Biochemist: The target is the copper chaperone CopZ from Salinibacter, or possibly one domain of it: MKREQAAFDVPDMKCSGCVERVQSVLSRLDGVQSAAADLEAKTATVRYDADRTSPEALLETIEEVGYSPTRA

The starting design is a 93-residue minibinder: SPEDAAVIMKFVKKYGEELKTLMLKIKEPKIFVRQLRILLIEQAKKDGLDVTELDAAFSAILKDPESIENLYKNLKRRLERKFGISFAALRNQ

Where does it sit?

Structural biologist: On an acidic helical stretch of the target, bearing Glu60, Glu63 and Glu64, and on the loop from Gly66 to Thr70. The binder meets this site with helices 1 and 5. Every structure and binding outcome here is predicted, and none is measured.

Biochemist: The first trial makes the binder edits S67D, N70R, N74I and R77N. Ser67 has no steady contact, Asn70 grazes target Ser68, and Arg77 rests on target Thr70. Asn74 meets target Glu63 and hydrogen-bonds to the Tyr67 backbone. What happens to affinity?

Structural biologist: Predicted affinity rises, so this becomes the parent, the design that further edits build on. Ile74 nestles against target Glu63, Gly66, Tyr67 and Ser68. Arg70 forms a salt bridge with target Asp12, despite the like charge of target Lys14 nearby. Asn77 only brushes the target, and Asp67 stays clear. The broader packing and new charge pair probably help, though no edit is isolated.

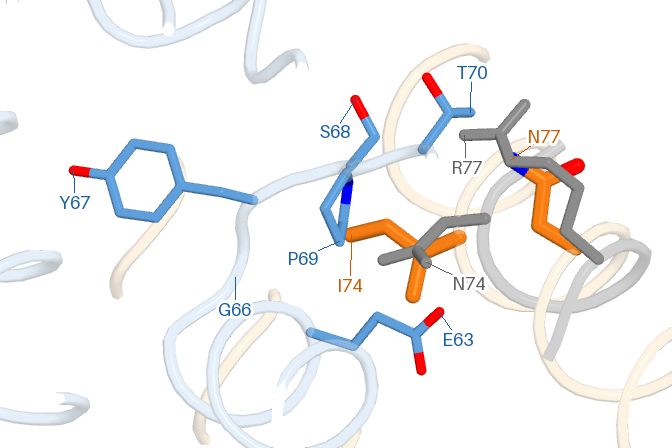
Binder edits N74I and R77N, with old side chains gray, new ones orange, and target Glu63 and Gly66 through Thr70 blue. The close-ups each come from a single predicted structure, whose polar contacts are dashed; some don't hold up in repeat predictions, and the text doesn't count them.

Biochemist: Describe the change from A5T and I74K. Ala5 touches target Gly66, and Ile74 covers that same loop.

Structural biologist: Predicted affinity falls sharply, and no reliable binding pose emerges. Lysine may be costly where isoleucine packs, since shielding a charge from water is unfavorable, but threonine could also crowd the loop.

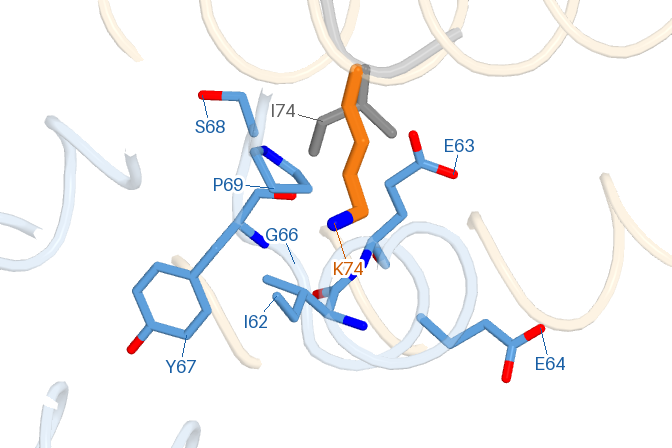
I74K overlaid on the parent's pose, near target Glu63, Gly66, Tyr67 and Ser68.

Biochemist: Would I31E, L49K and E69Q be a step backward? None of the old residues steadily touches the target.

Structural biologist: No, a predicted step forward, and this is the new parent. The replacements make no steady contacts either, so the interface doesn't explain the gain.

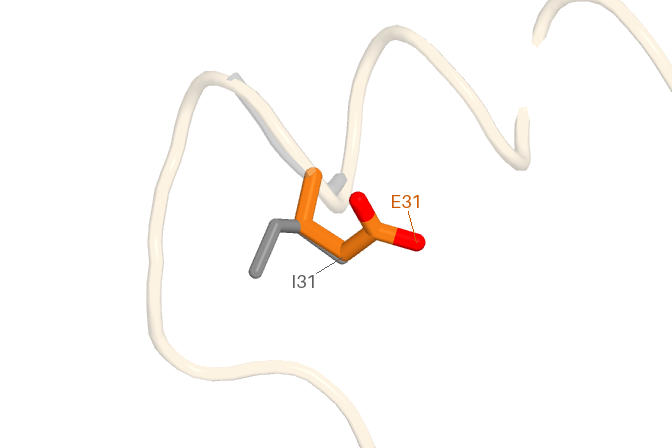
I31E, with no target residue close enough to draw.

Biochemist: What happens with K73E, I74S, R78V and R81A? Lys73 touches target Ser68, as Ile74 does. Arg78 pairs with target Glu63 and Glu64, while Arg81 pairs with Glu63 and leans on Leu59.

Structural biologist: Expected affinity drops steeply, with no convincing complex. The likely cause is losing positive charges that face the acidic helix, together with isoleucine's packing surface.

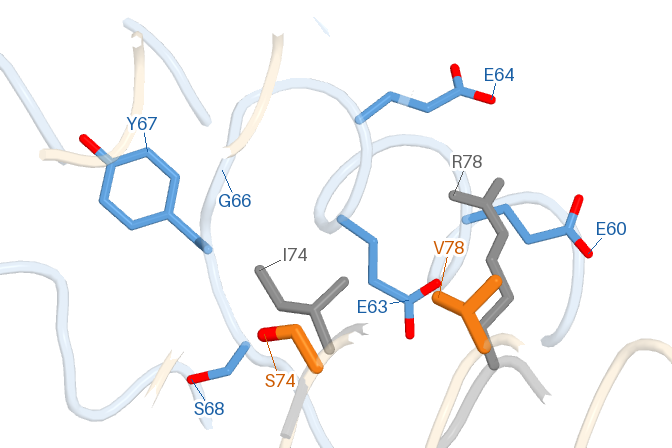
I74S and R78V overlaid on the parent's pose, near target Glu60, Glu63, Glu64 and Tyr67.

Biochemist: Describe the effect of P2L, M9N and N77I. Pro2 lies against target Gly66 and Tyr67, Met9 against target Glu64, and Asn77 skims target Glu63, Pro69 and Thr70.

Structural biologist: Predicted affinity falls a long way, and the binder's placement becomes uncertain. Helix 1 may miss proline's compact ring and methionine's reach, though N77I could contribute.

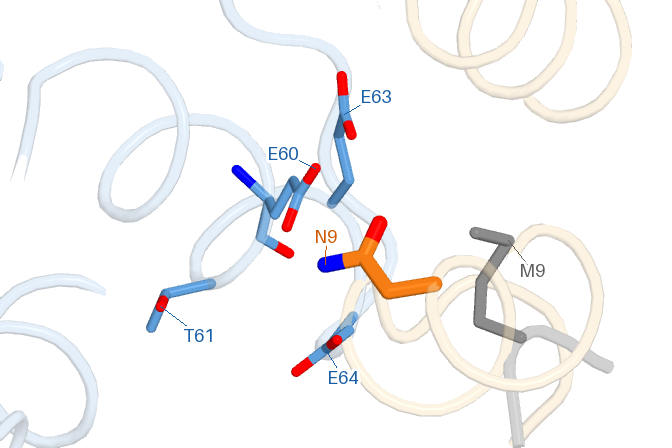
M9N overlaid on the parent's pose, near target Glu60, Thr61, Glu63 and Glu64.

Biochemist: Would E66L, R70F, I74M and R81D set the binder back? Glu66, Arg70 and Arg81 pair with target Lys14, Asp12 and Glu63 respectively, and Ile74 sits on the loop.

Structural biologist: Yes, modelled binding worsens greatly, leaving no dependable pose. These edits remove complementary charges, and Asp81 would plausibly repel the target's glutamates.

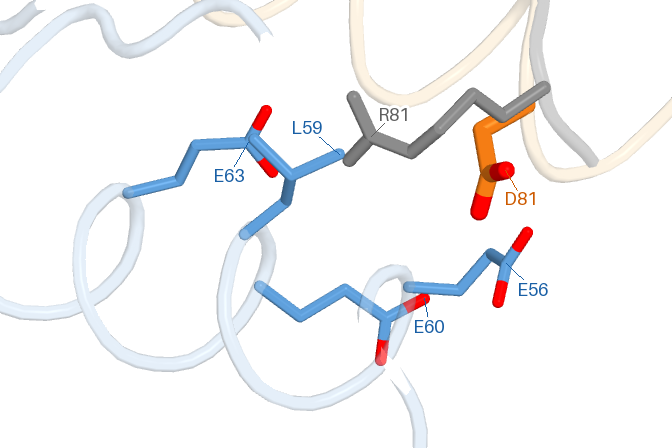
R81D overlaid on the parent's pose, near target Glu56, Leu59, Glu60 and Glu63.

Biochemist: What do K46R and K73T do to affinity? Lys46 has no steady partner, and Lys73 touches target Ser68.

Structural biologist: Predicted affinity holds about steady, and the parent stays. Thr73 still touches target Ser68, suggesting that this contact needs neither length nor positive charge.

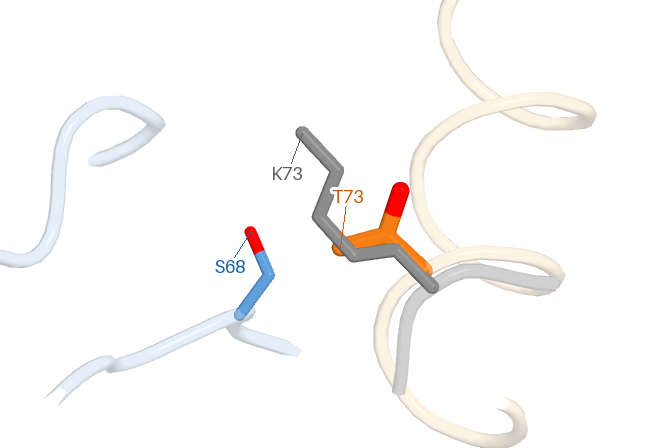
K73T beside target Ser68.

Biochemist: Describe the change from P2V and I74A. Both old residues contact target Gly66 and Tyr67.

Structural biologist: Computed affinity falls sharply, without a trustworthy pose. Alanine is probably too small to cover isoleucine's patch, but losing proline may matter too.

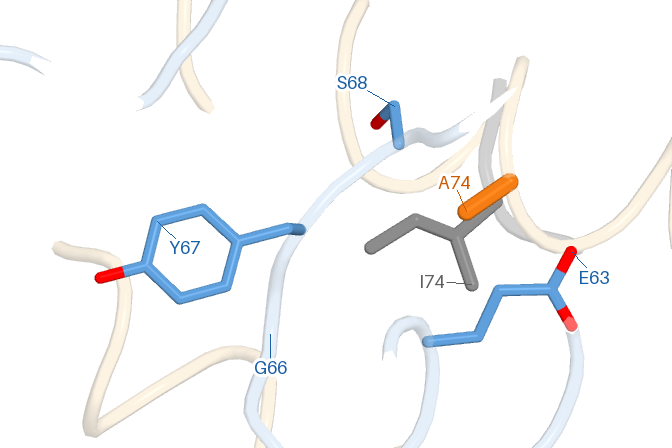
I74A beside target Glu63, Gly66, Tyr67 and Ser68.

Biochemist: Would P2T and R78H be a step backward? Pro2 meets the loop, while Arg78 lies along target Glu60 and pairs with Glu63 and Glu64.

Structural biologist: Yes, predicted binding is far weaker. Thr2 keeps proline's partners, but His78 merely grazes target Glu60 and Glu63, and its position loses the salt bridges. Binder Arg81 picks up target Glu56. Histidine, shorter than arginine and mostly neutral, seems the likelier culprit.

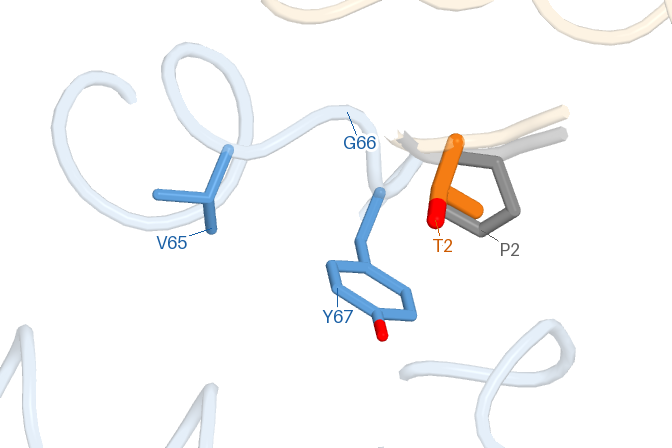
P2T beside target Val65, Gly66 and Tyr67.

Biochemist: What happens with M9Y, I74N and R81H? Met9 touches target Glu64, Ile74 the loop, and Arg81 target Leu59 and Glu63.

Structural biologist: Expected affinity plunges, and no clear pose remains. The starting design docks with Asn74, so that reversion may not be the whole story. Tyrosine's bulk or the lost arginine charge could add to it.

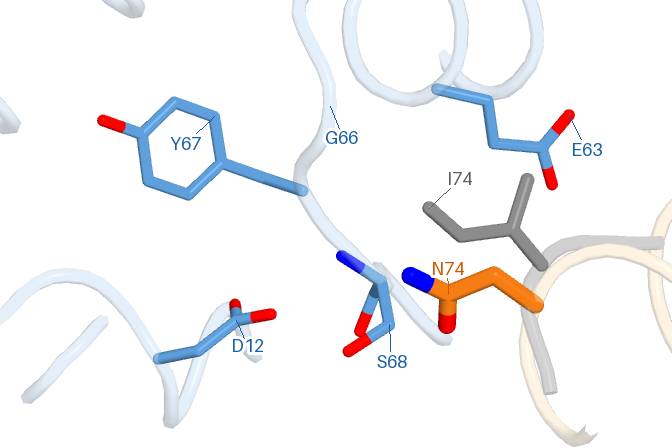
I74N overlaid on the parent's pose, near target Asp12, Glu63 and Gly66 through Ser68.

Biochemist: Describe the effect of A6G, M9G, R70E and R78E. Ala6 and Met9 rest on target Val65 and Glu64, and both arginines pair with target acids.

Structural biologist: Predicted affinity falls steeply, with no credible docking. The charge reversals probably turn attraction into repulsion, while glycines remove packing and can loosen a helix.

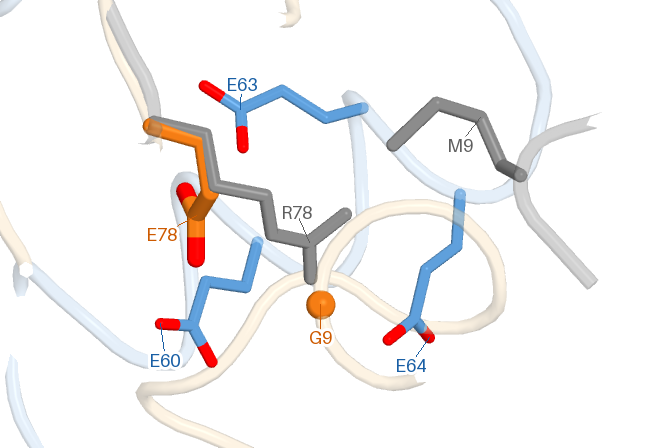
R78E and M9G overlaid on the parent's pose, near target Glu60, Glu63 and Glu64.

Biochemist: Would P2L, A6N, E66D and K73S lose ground? In order, the old residues contact the target's Gly66 and Tyr67, its Val65, its Lys14 and its Ser68.

Structural biologist: Yes, modelled binding is much worse, and the pose is unresolved. Larger side chains may crowd helix 1's close approach, and the shorter Asp66 may struggle to reach target Lys14.

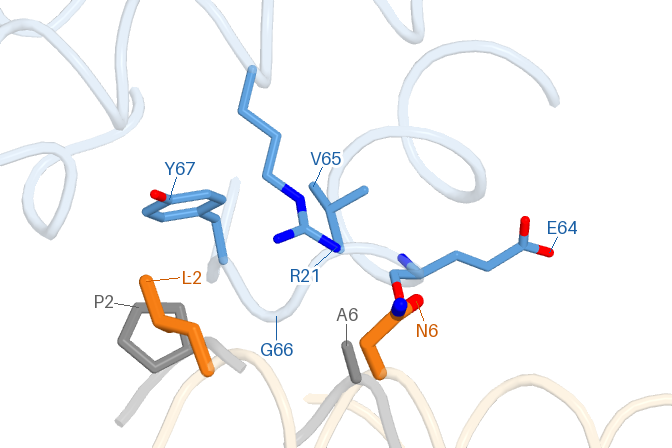
P2L and A6N beside target Arg21 and Glu64 through Tyr67.

Biochemist: What happens to affinity with I74H, R78H and R81T? All the old residues converge on target Glu63.

Structural biologist: It drops heavily in the prediction, which cannot place the binder reliably. Losing both arginines presumably weakens attraction to the acidic helix, and a polar ring may fit the loop poorly.

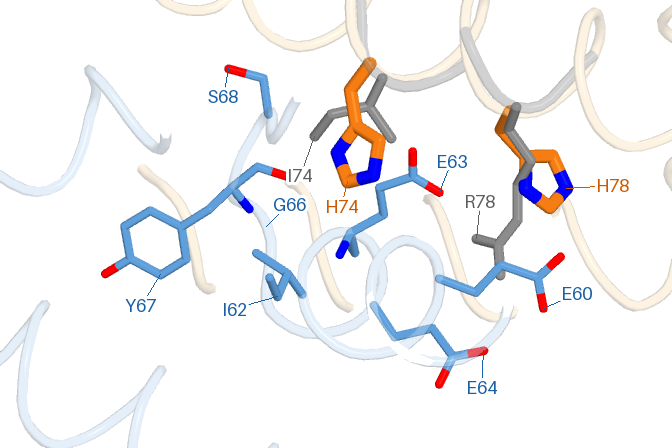
I74H and R78H overlaid on the parent's pose, near target Glu60, Glu63, Glu64 and Tyr67.

Biochemist: Describe the change from I8V, E42K and N77R. Ile8 and Glu42 lack steady contacts, and Asn77 brushes target Glu63, Pro69 and Thr70.

Structural biologist: Predicted affinity falls. Arg77 hydrogen-bonds to target Ser68, including its backbone, and rests on Thr70, but binder Lys73 loses its contact with that serine. That trade may be unfavorable, or the other edits may outweigh the new bonds.

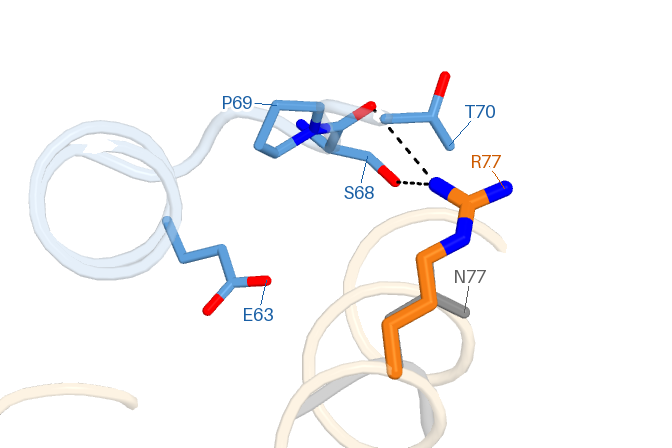
N77R beside target Glu63, Ser68, Pro69 and Thr70.

Biochemist: Would T52S, S59D, R70N and I74Q be a step backward? Thr52 and Ser59 have no steady partners, Arg70 pairs with target Asp12, and Ile74 covers the loop.

Structural biologist: Yes, computed binding worsens greatly, with no settled pose. Asparagine cannot form the salt bridge, and glutamine puts a polar group where isoleucine packs. Either could account for the loss.

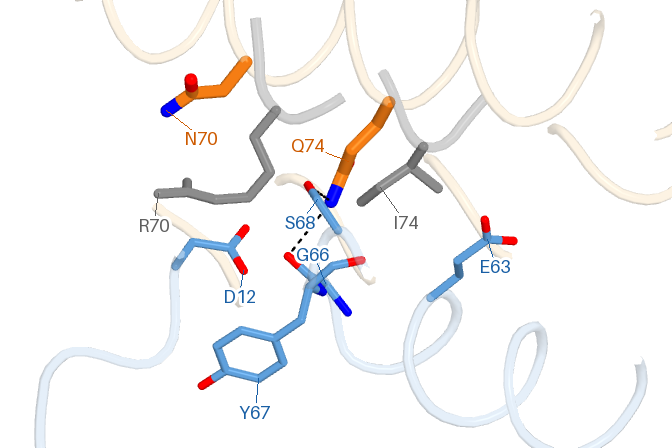
I74Q and R70N beside target Asp12, Glu63 and Gly66 through Ser68.

Biochemist: What happens with K63N and L71I? Neither old residue steadily contacts the target.

Structural biologist: Predicted affinity rises, making this the parent. Neither replacement gains a steady contact, but binder Ala5 again meets target Gly66, as in the starting design. A subtle shift in helix packing is possible, though the cause is unclear.

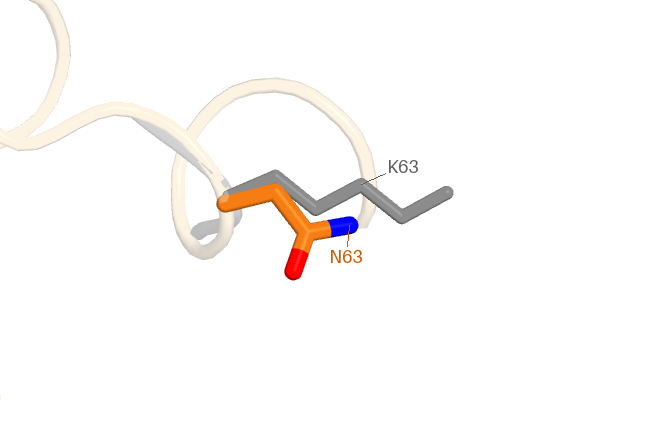
K63N, with no target residue close enough to draw.

Biochemist: Describe the effect of I8V, Q35N and S59D, all at positions without steady target contacts.

Structural biologist: Predicted affinity falls. The new residues also stay off the target, yet Met9 loses target Glu64, and Arg78 loses a hydrogen bond to the backbone of target Glu60. Both trials containing I8V lose ground, so Ile8 may support the interface indirectly, but it is never changed alone.

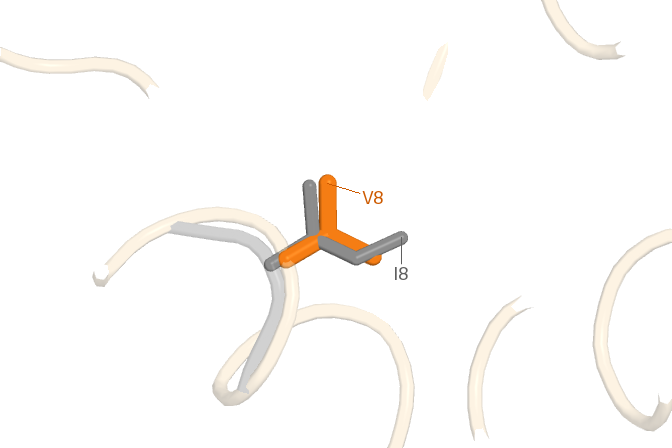
I8V, with no target residue close enough to draw.

Biochemist: Would A6M, E66P, K73Y and I74M set the binder back? The old residues meet target Val65, Lys14, Ser68 and the surrounding loop, respectively.

Structural biologist: Yes, expected binding is far worse, and no reliable complex emerges. Bulkier residues may crowd the interface, while proline removes a salt bridge and could distort helix 5.

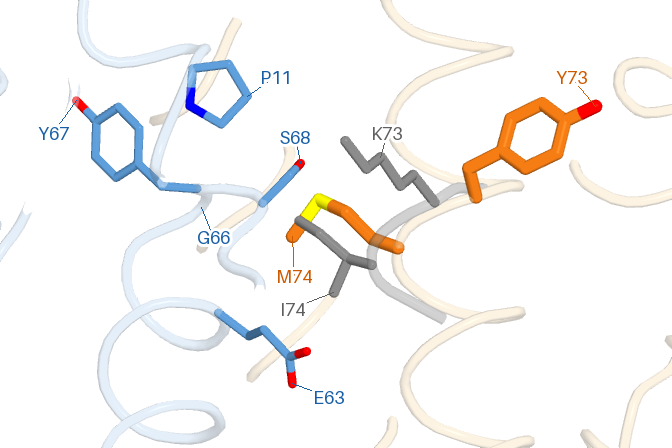
I74M and K73Y beside target Pro11, Glu63 and Gly66 through Ser68.

Biochemist: Which design is best overall?

Structural biologist: The one carrying S67D, N70R, N74I and R77N, then I31E, L49K and E69Q, then K63N and L71I. It is predicted to bind far better than the start, with a confidently modelled interface. Its sequence is: SPEDAAVIMKFVKKYGEELKTLMLKIKEPKEFVRQLRILLIEQAKKDGKDVTELDAAFSAILNDPEDIQRIYKILKNRLERKFGISFAALRNQ

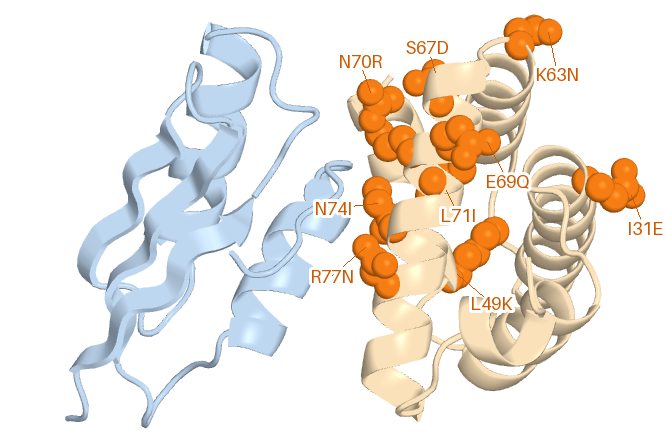
The whole final complex, with the target pale blue, the binder pale orange, and side chains that differ from the start as orange spheres.

Biochemist: So what does this target want from a binder?

Structural biologist: The predictions favor a nonpolar contact flanked by matching charges. On binder helix 5, Ile74 covers target Glu63 and Gly66 through Ser68. Long, positive Arg78 and Arg81 face the acidic helix, while Arg70 and Glu66 pair with target Asp12 and Lys14. On helix 1, compact Pro2, Ala5 and Ala6 fit against target Val65 through Tyr67, and Met9 reaches target Glu64. Binder position 73 accepts lysine or threonine.

They disfavor removing or reversing those paired charges, adding bulk at positions 2, 5 and 6, and replacing Ile74 with something smaller, polar or charged, or even with flexible methionine. Positions away from the interface also move predicted affinity in both directions. Because every trial combines edits, each preference for a single residue remains an inference.